Q: The target is the 23S rRNA (guanosine2251-2'-O)-methyltransferase RlmB from Alphaproteobacteria.

Target sequence: MAPDQRNTSKPAFAHARAQGRGQHGDGGRKPARQRGDELPPGEGWIWGRHAVLAALANPRRVPLSLHVTRNSAKELDDAARARIAPQTEDPAQISARLPDTAVHQGFALKAKALEAEPVQAVLDPTHGLLVVLDQITDPHNVGAIFRSAAAFGARAIIMQDRKSPPIFGTVCKSAVGCAEKVGHVEVTNIADTLKSFREEGRYVIGLAGEAETSLADAVQTGADTMGRTTGLVLVLGSEDKGLRPRVADHCDVLARIPMGPKAESLNVSNAAAVALYEASKHDPRINPGS

Starting minibinder: SDEEFERELREFLEEFAARGLTPEQLRAVREAAKAARDEAEERWRRSGGGSSNSEASRRQQRNFFMTVARVKARQLLAELQAQ

In silico complex, binder last:
Amino acid sequence: MAPDQRNTSKPAFAHARAQGRGQHGDGGRKPARQRGDELPPGEGWIWGRHAVLAALANPRRVPLSLHVTRNSAKELDDAARARIAPQTEDPAQISARLPDTAVHQGFALKAKALEAEPVQAVLDPTHGLLVVLDQITDPHNVGAIFRSAAAFGARAIIMQDRKSPPIFGTVCKSAVGCAEKVGHVEVTNIADTLKSFREEGRYVIGLAGEAETSLADAVQTGADTMGRTTGLVLVLGSEDKGLRPRVADHCDVLARIPMGPKAESLNVSNAAAVALYEASKHDPRINPGS
Amino acid sequence: SDEEFERELREFLEEFAARGLTPEQLRAVREAAKAARDEAEERWRRSGGGSSNSEASRRQQRNFFMTVARVKARQLLAELQAQ
């Protein structure tokens, strides 16, 4: 254990802001930082076998340094080695670069932040289904949503440029490499963005447990209205408070996932998976008979 | 309400006028958009719509009907621009 004096330079990476910080730690000759040096804005650590290998396979992710155990080095193919020369290290050396909770599996990659796509790249309803995250801040949930988005063919995830977790570390680990495969867009104001999506002819479904309309009916109506599911926008709210009122006001429908009486709610990442699966039933790229 | 729908549709179609549609073309787009909205409203009533009178439910109905109208208007604009 034994974190030292730390200054939090959280990658405000695609979010472009400095965050507040605090720090301490322990060490005689130097104020030791147990987990290595703080990184400049726009850089971060990715750890875990699937996350690191996916990042190395992603031409849009710029690698800066790669740290692997001897055994993990055997899993790097020629393409990965051409991206960056690996540095072979003991497991403890890799752990020293990462947060205490990181389960690195013998893989750590320092990389630049992924560049967010402009909102214009996703306005057109033929571009593909979108997932919008309204104040979802837990990196485990964000990573799981990236995984489901990849599995069910979403075009991109829309998140705020503030308060969203960086697409590094836990997000990448929980996404099991899928954060490298699904685009992301950062916006200042979720509600204003939904208005723009509706003006472009997209159909916006907000998930809310108290809604009268079922998710299946909402998806069917959107597909019928647009003649396609690539124009759907699925909006997910925070675990504690759901959708902010102004965000809900810019949805075409609020929809619930019908549930049995033994549960009051679903975790937001599970709700996302159910919603994405429902929409995928109408996507001929995934379900050709639809 | 119908008044709000007409206002929003008029504002939306001003962009179409700026793109050089004639008054006849604008009228045709407006009529088709309103017809699409009317059809969506009828389908909504047949599915049991109108059982809730909450302000949130009414706001979402307005949003949906406006979205239907906009989708139809954009489809017609694309057809006119392809000619």

A: All structures and binding outcomes here are predictions, with no measurements behind them.

Q: What does R59Y/F64R/M66I do to the binder?

A: Binder Arg59 forms a salt bridge with target Asp249, Phe64 rests against target Tyr203 and Thr221, and Met66 grazes target Arg198. The variant is a far poorer predicted binder, with no reliable pose. Removing a charge pair while putting a charge into an aromatic contact probably hurts. The starting design remains the running best.

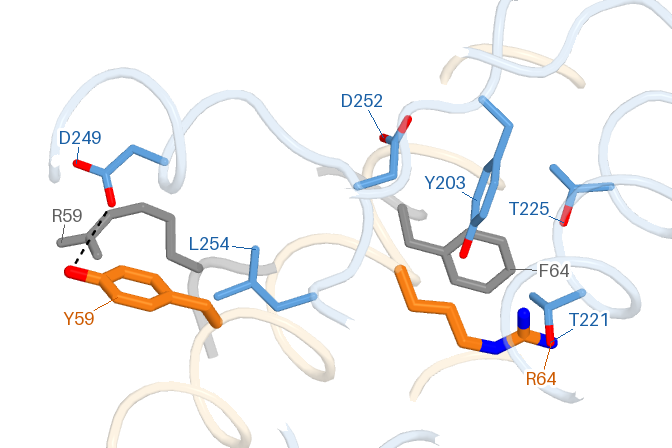
F64R and R59Y near target Tyr203, Thr221 and Asp249, with old side chains gray, new ones orange and target residues blue. In every panel, a dashed line is a polar contact in that particular model; some don't hold up in repeat predictions, and the text doesn't count them.

Q: What about E15R/R43Y?

A: Neither Glu15, on binder helix 1, nor Arg43, on helix 2, touches the target steadily. This is a predicted gain, and both substitutions carry forward. Arg15 makes a salt bridge with target Glu200, while Tyr43 lies against target Thr221, Asp224 and Thr225 and hydrogen-bonds to Asp224. Binder Phe64 also reaches target Thr225 and Val68 reaches target Met226, though Arg74 loses its hydrogen bond to the backbone of target Glu199. Recruiting these helices likely broadens the interface, but neither substitution can be credited alone.

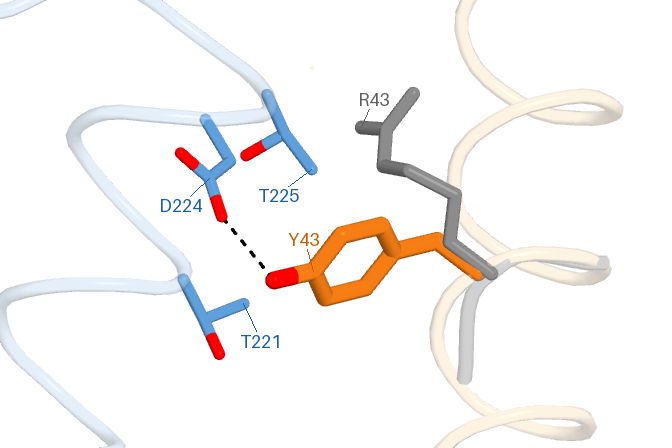
R43Y beside target Thr221, Asp224 and Thr225.

Q: How does R70S/V71I fare?

A: On binder helix 3, Arg70 leans on target Glu199, close to the like charge of target Arg198, and Val71 meets target Gly201 and Met226. The predicted loss is large, and the binder's placement becomes uncertain. Any relief from repulsion may be outweighed by lost packing, or by isoleucine crowding the target backbone.

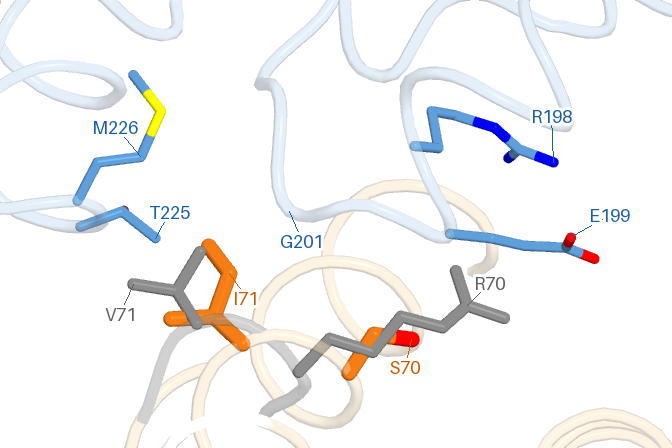
V71I and R70S near target Arg198, Glu199, Gly201 and Met226.

Q: And F16W/S52V?

A: Binder Phe16 has no stable target contact, and Ser52, in a loop, just brushes target Glu212. The variant is a much poorer predicted binder and lacks a convincing pose. These sparse contacts do not explain why.

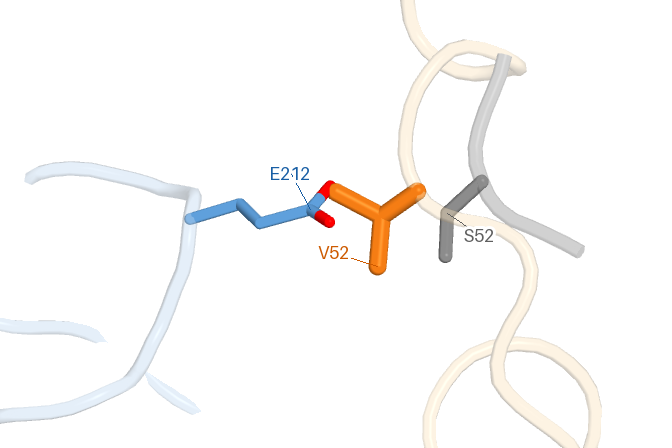
S52V near target Glu212, overlaid on the earlier design's pose.

Q: What happens with R15I/N63Y/F64Y?

A: Binder Arg15 pairs with target Glu200. Asn63 touches target Arg198 and hydrogen-bonds to the target backbone at Asp249 and Cys251, while Phe64 sits against target Tyr203, Thr221 and Thr225. A large predicted loss follows, with no dependable pose. Isoleucine cannot keep the salt bridge, and the tyrosines may be too big for their sites.

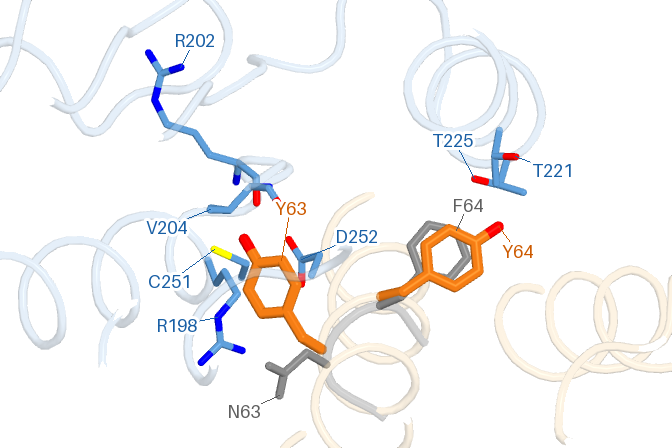
N63Y and F64Y near target Arg198, Thr221 and Cys251, overlaid on the earlier pose.

Q: What about T67R/V68R?

A: Binder Thr67 hydrogen-bonds to target Asp252, and Val68 contacts target Met226. This is a far poorer predicted binder that cannot be placed reliably. Although the target has acidic residues nearby, long arginines probably do not fit where these short side chains sit.

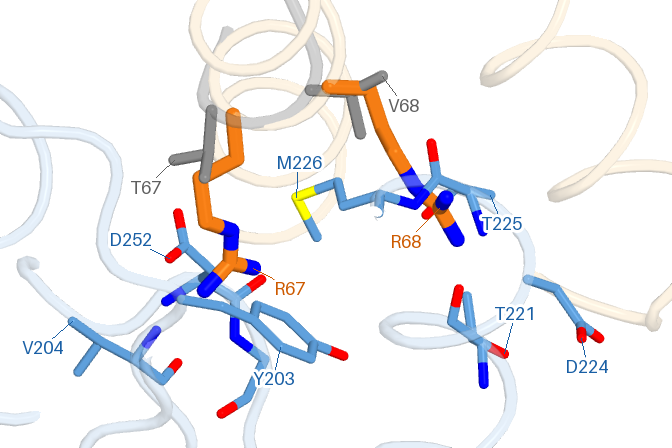
T67R and V68R near target Asp224, Met226 and Asp252, overlaid on the earlier pose.

Q: And A40S/R59L/F64A?

A: Binder Ala40 makes no steady contact, Arg59 pairs with target Asp249, and Phe64 covers the patch around target Tyr203. The result is a large predicted loss, with the pose unresolved. Giving up both the salt bridge and the ring's packing is the likely cause.

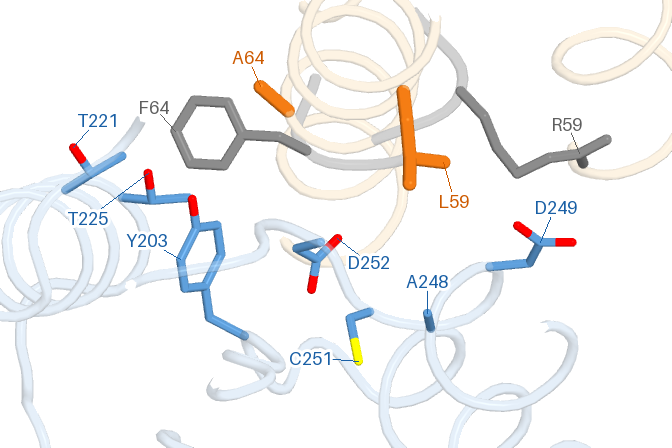
F64A and R59L near target Tyr203, Thr221 and Asp249.

Q: How does N63Q/R74K do?

A: Binder Asn63 bonds to the target backbone at Asp249 and Cys251. Arg74 holds target Glu200 through a salt bridge and a hydrogen bond to its backbone. The variant is a much poorer predicted binder, without a trustworthy pose. Both substitutions keep the general chemistry, which suggests geometry matters: glutamine is longer than asparagine, and lysine lacks arginine's flat array of hydrogen-bond donors.

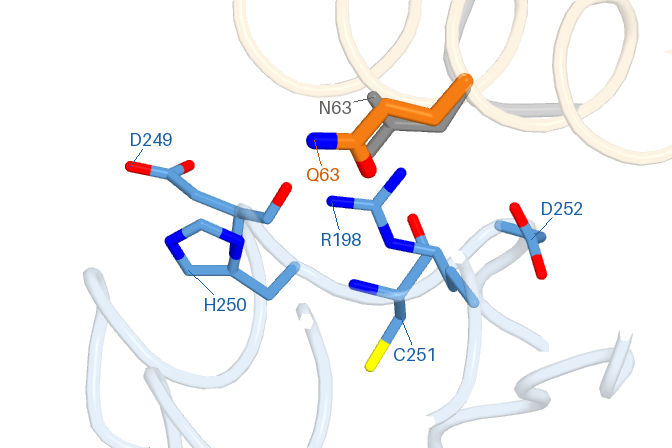
N63Q near target Arg198, Asp249 and Cys251, overlaid on the earlier pose.

Q: What comes of F64A/R70E/V71S?

A: Binder Phe64 lies on the target's Tyr203 patch, Arg70 on target Glu199, and Val71 on target Gly201 and Met226. The predicted loss is large, and no clear pose emerges. Alanine and serine presumably give up nonpolar packing, and glutamate, though it could attract target Arg198, may be repelled by Glu199.

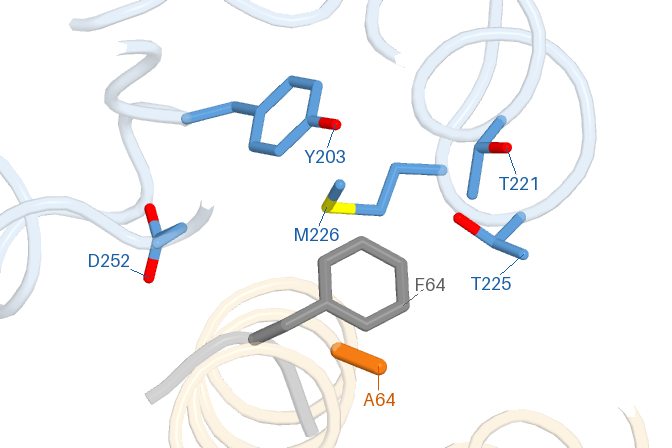
F64A near target Tyr203, Thr221 and Thr225, overlaid on the earlier pose.

Q: And N63D/F64T?

A: Binder Asn63 bonds to the target backbone, while neighboring Phe64 meets target Tyr203, Thr221 and Thr225. This variant is a far poorer predicted binder, with uncertain placement. Aspartate lacks the amide that donates hydrogen bonds to backbone carbonyls, and threonine covers less surface than phenylalanine, so either could be responsible.

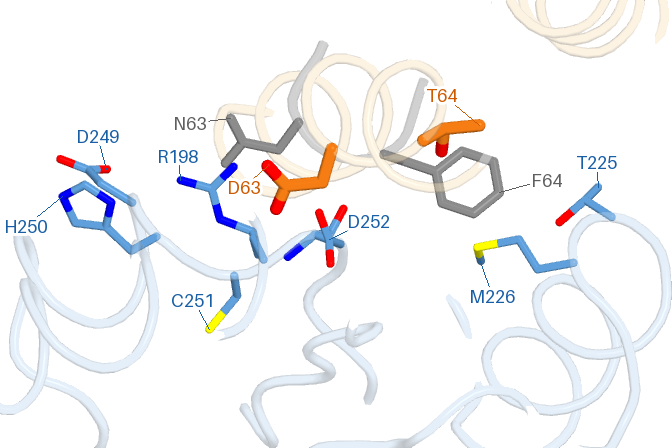
F64T and N63D near target Thr225, Asp249 and Cys251, overlaid on the earlier pose.

Q: What about S52N/R70T/R74Q?

A: Binder Ser52 skims target Glu212, while Arg70 and Arg74 engage target Glu199 and Glu200, respectively. There is a large predicted loss, and the binder is modelled in a different pose. Thr70 now rests on target Pro261, with Asn52 grazing target His50 and Gln74 grazing target Pro258. The arginines may have helped hold the binder at the acidic site.

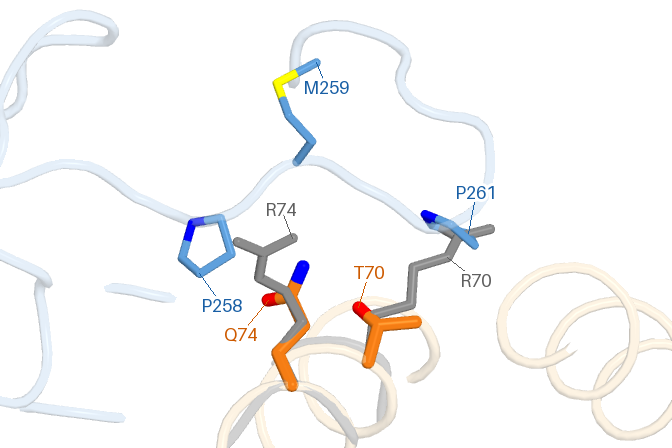
R74Q and R70T near target Pro258, Met259 and Pro261, with the old binder overlaid on the new pose.

Q: How does F12V/V68A/R74I fare?

A: Binder Phe12 lightly touches target Glu199, Val68 meets target Met226, and Arg74 pairs with target Glu200. It is a much poorer predicted binder, with no settled pose, plausibly because the salt bridge goes and the nonpolar contact shrinks. The E15R/R43Y design is still the running best.

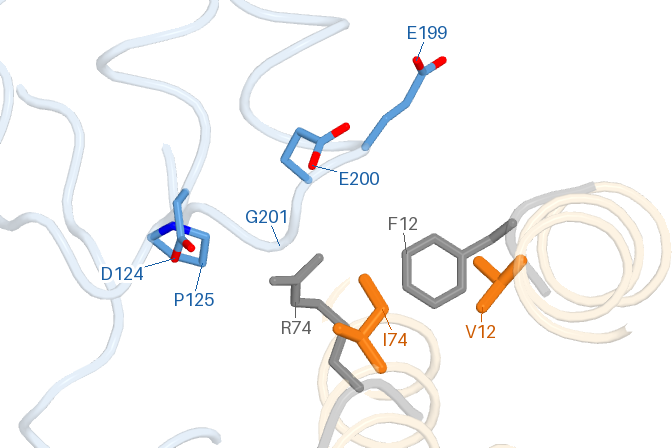
R74I and F12V near target Glu199 and Glu200, overlaid on the earlier pose.

Q: What happens with A56G/L80I?

A: Ala56 and Leu80, both on binder helix 3, make no lasting target contact. The variant is a better predicted binder and becomes the running best. Gly56 and Ile80 make none either, so contacts do not account for the gain.

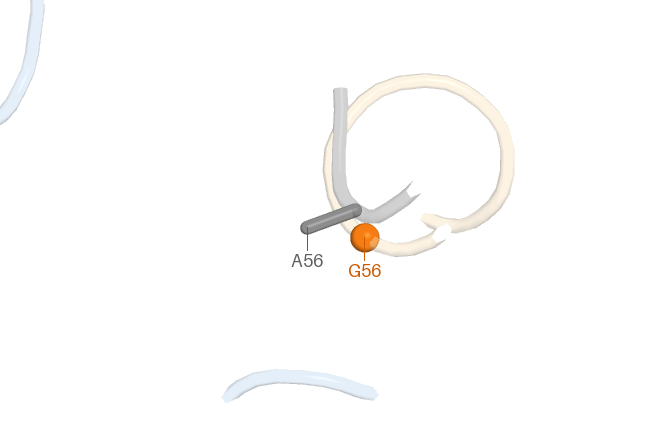
A56G, with no target residue close enough to draw.

Q: And A36G/S52A/Q60R?

A: Binder Ala36 has no steady contact, and Ser52 brushes target Glu212. Gln60 hydrogen-bonds to the backbone of target Ala248 and lies along target Asp252, Val253 and Leu254. This brings a predicted gain, and all three substitutions carry forward. Arg60 keeps the glutamine's contacts and adds target Cys251, while Gly36 and Ala52 have no steady partners. Binder Phe64 gains a backbone hydrogen bond to target Asp252, and Val68 reaches target Thr225. A long, positive side chain may suit this acidic stretch, though its contribution is not isolated.

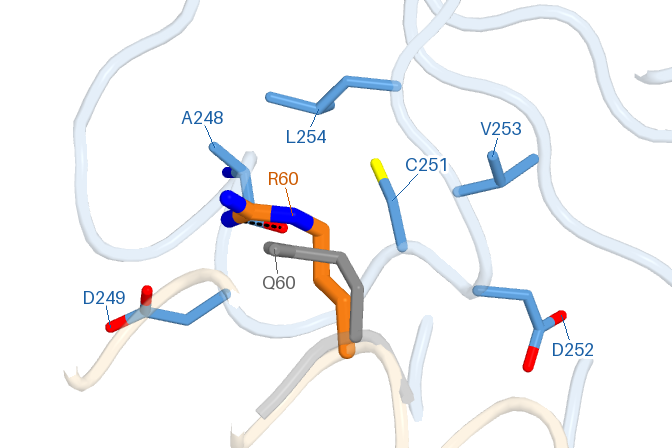
Q60R beside target Ala248, Cys251, Asp252, Val253 and Leu254.

Q: What about D38E/L76R?

A: Neither binder Asp38 nor Leu76 contacts the target steadily. Predicted binding is about unchanged, so the running best stays. The new side chains also lack steady target contacts, and a hydrogen bond gained between binder Ser51 and target Glu212 appears to add little.

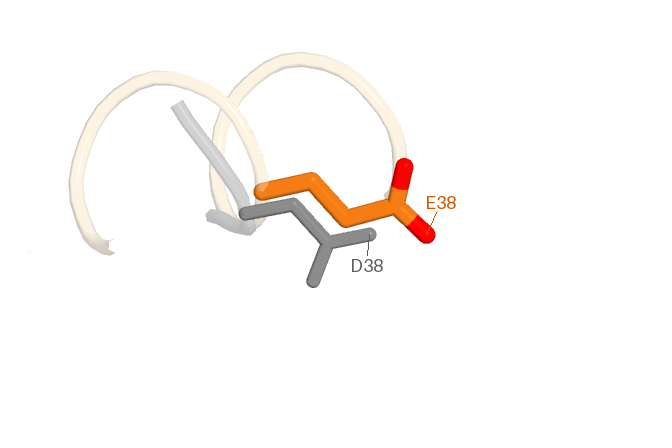
D38E, with no target residue near enough to show.

Q: Which design is best overall?

A: The one carrying E15R/A36G/R43Y/S52A/A56G/Q60R/L80I. It is a far better predicted binder than the start, with a confidently modelled interface.

Final sequence: SDEEFERELREFLERFAARGLTPEQLRAVREAAKAGRDEAEEYWRRSGGGSANSEGSRRRQRNFFMTVARVKARQLLAEIQAQ

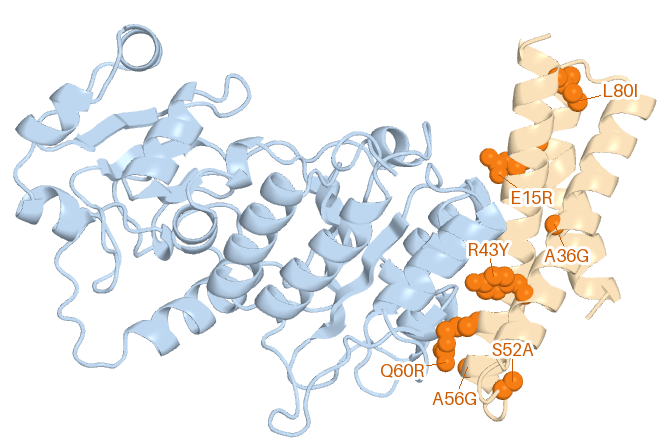
The final complex, with the target pale blue, the binder pale orange and side chains that differ from the start as orange spheres.

Q: What does this target want from a binder?

A: The predictions favor an interface carried by binder helix 3, with nonpolar packing surrounded by polar contacts. Aromatic Phe64 covers target Tyr203, Thr221 and Thr225, and compact Val68 and Val71 meet target Met226. Short, polar Asn63 and Thr67 bond to the target stretch from Asp249 to Asp252, while Lys72 and Gln75 reach the target backbone at Thr225 and Met226.

They also favor arginines along the acidic patches, at binder positions 59 and 60 near target Asp249 and Asp252, and at 15, 70 and 74 near target Glu199 and Glu200. Binder Tyr43 adds a ring and a hydrogen bond at target Asp224.

They disfavor replacing binder Asn63 or Phe64, resizing the side chains at 67, 68 and 71, or removing interface arginines. Because every variant combines substitutions, these preferences for individual positions remain inferences.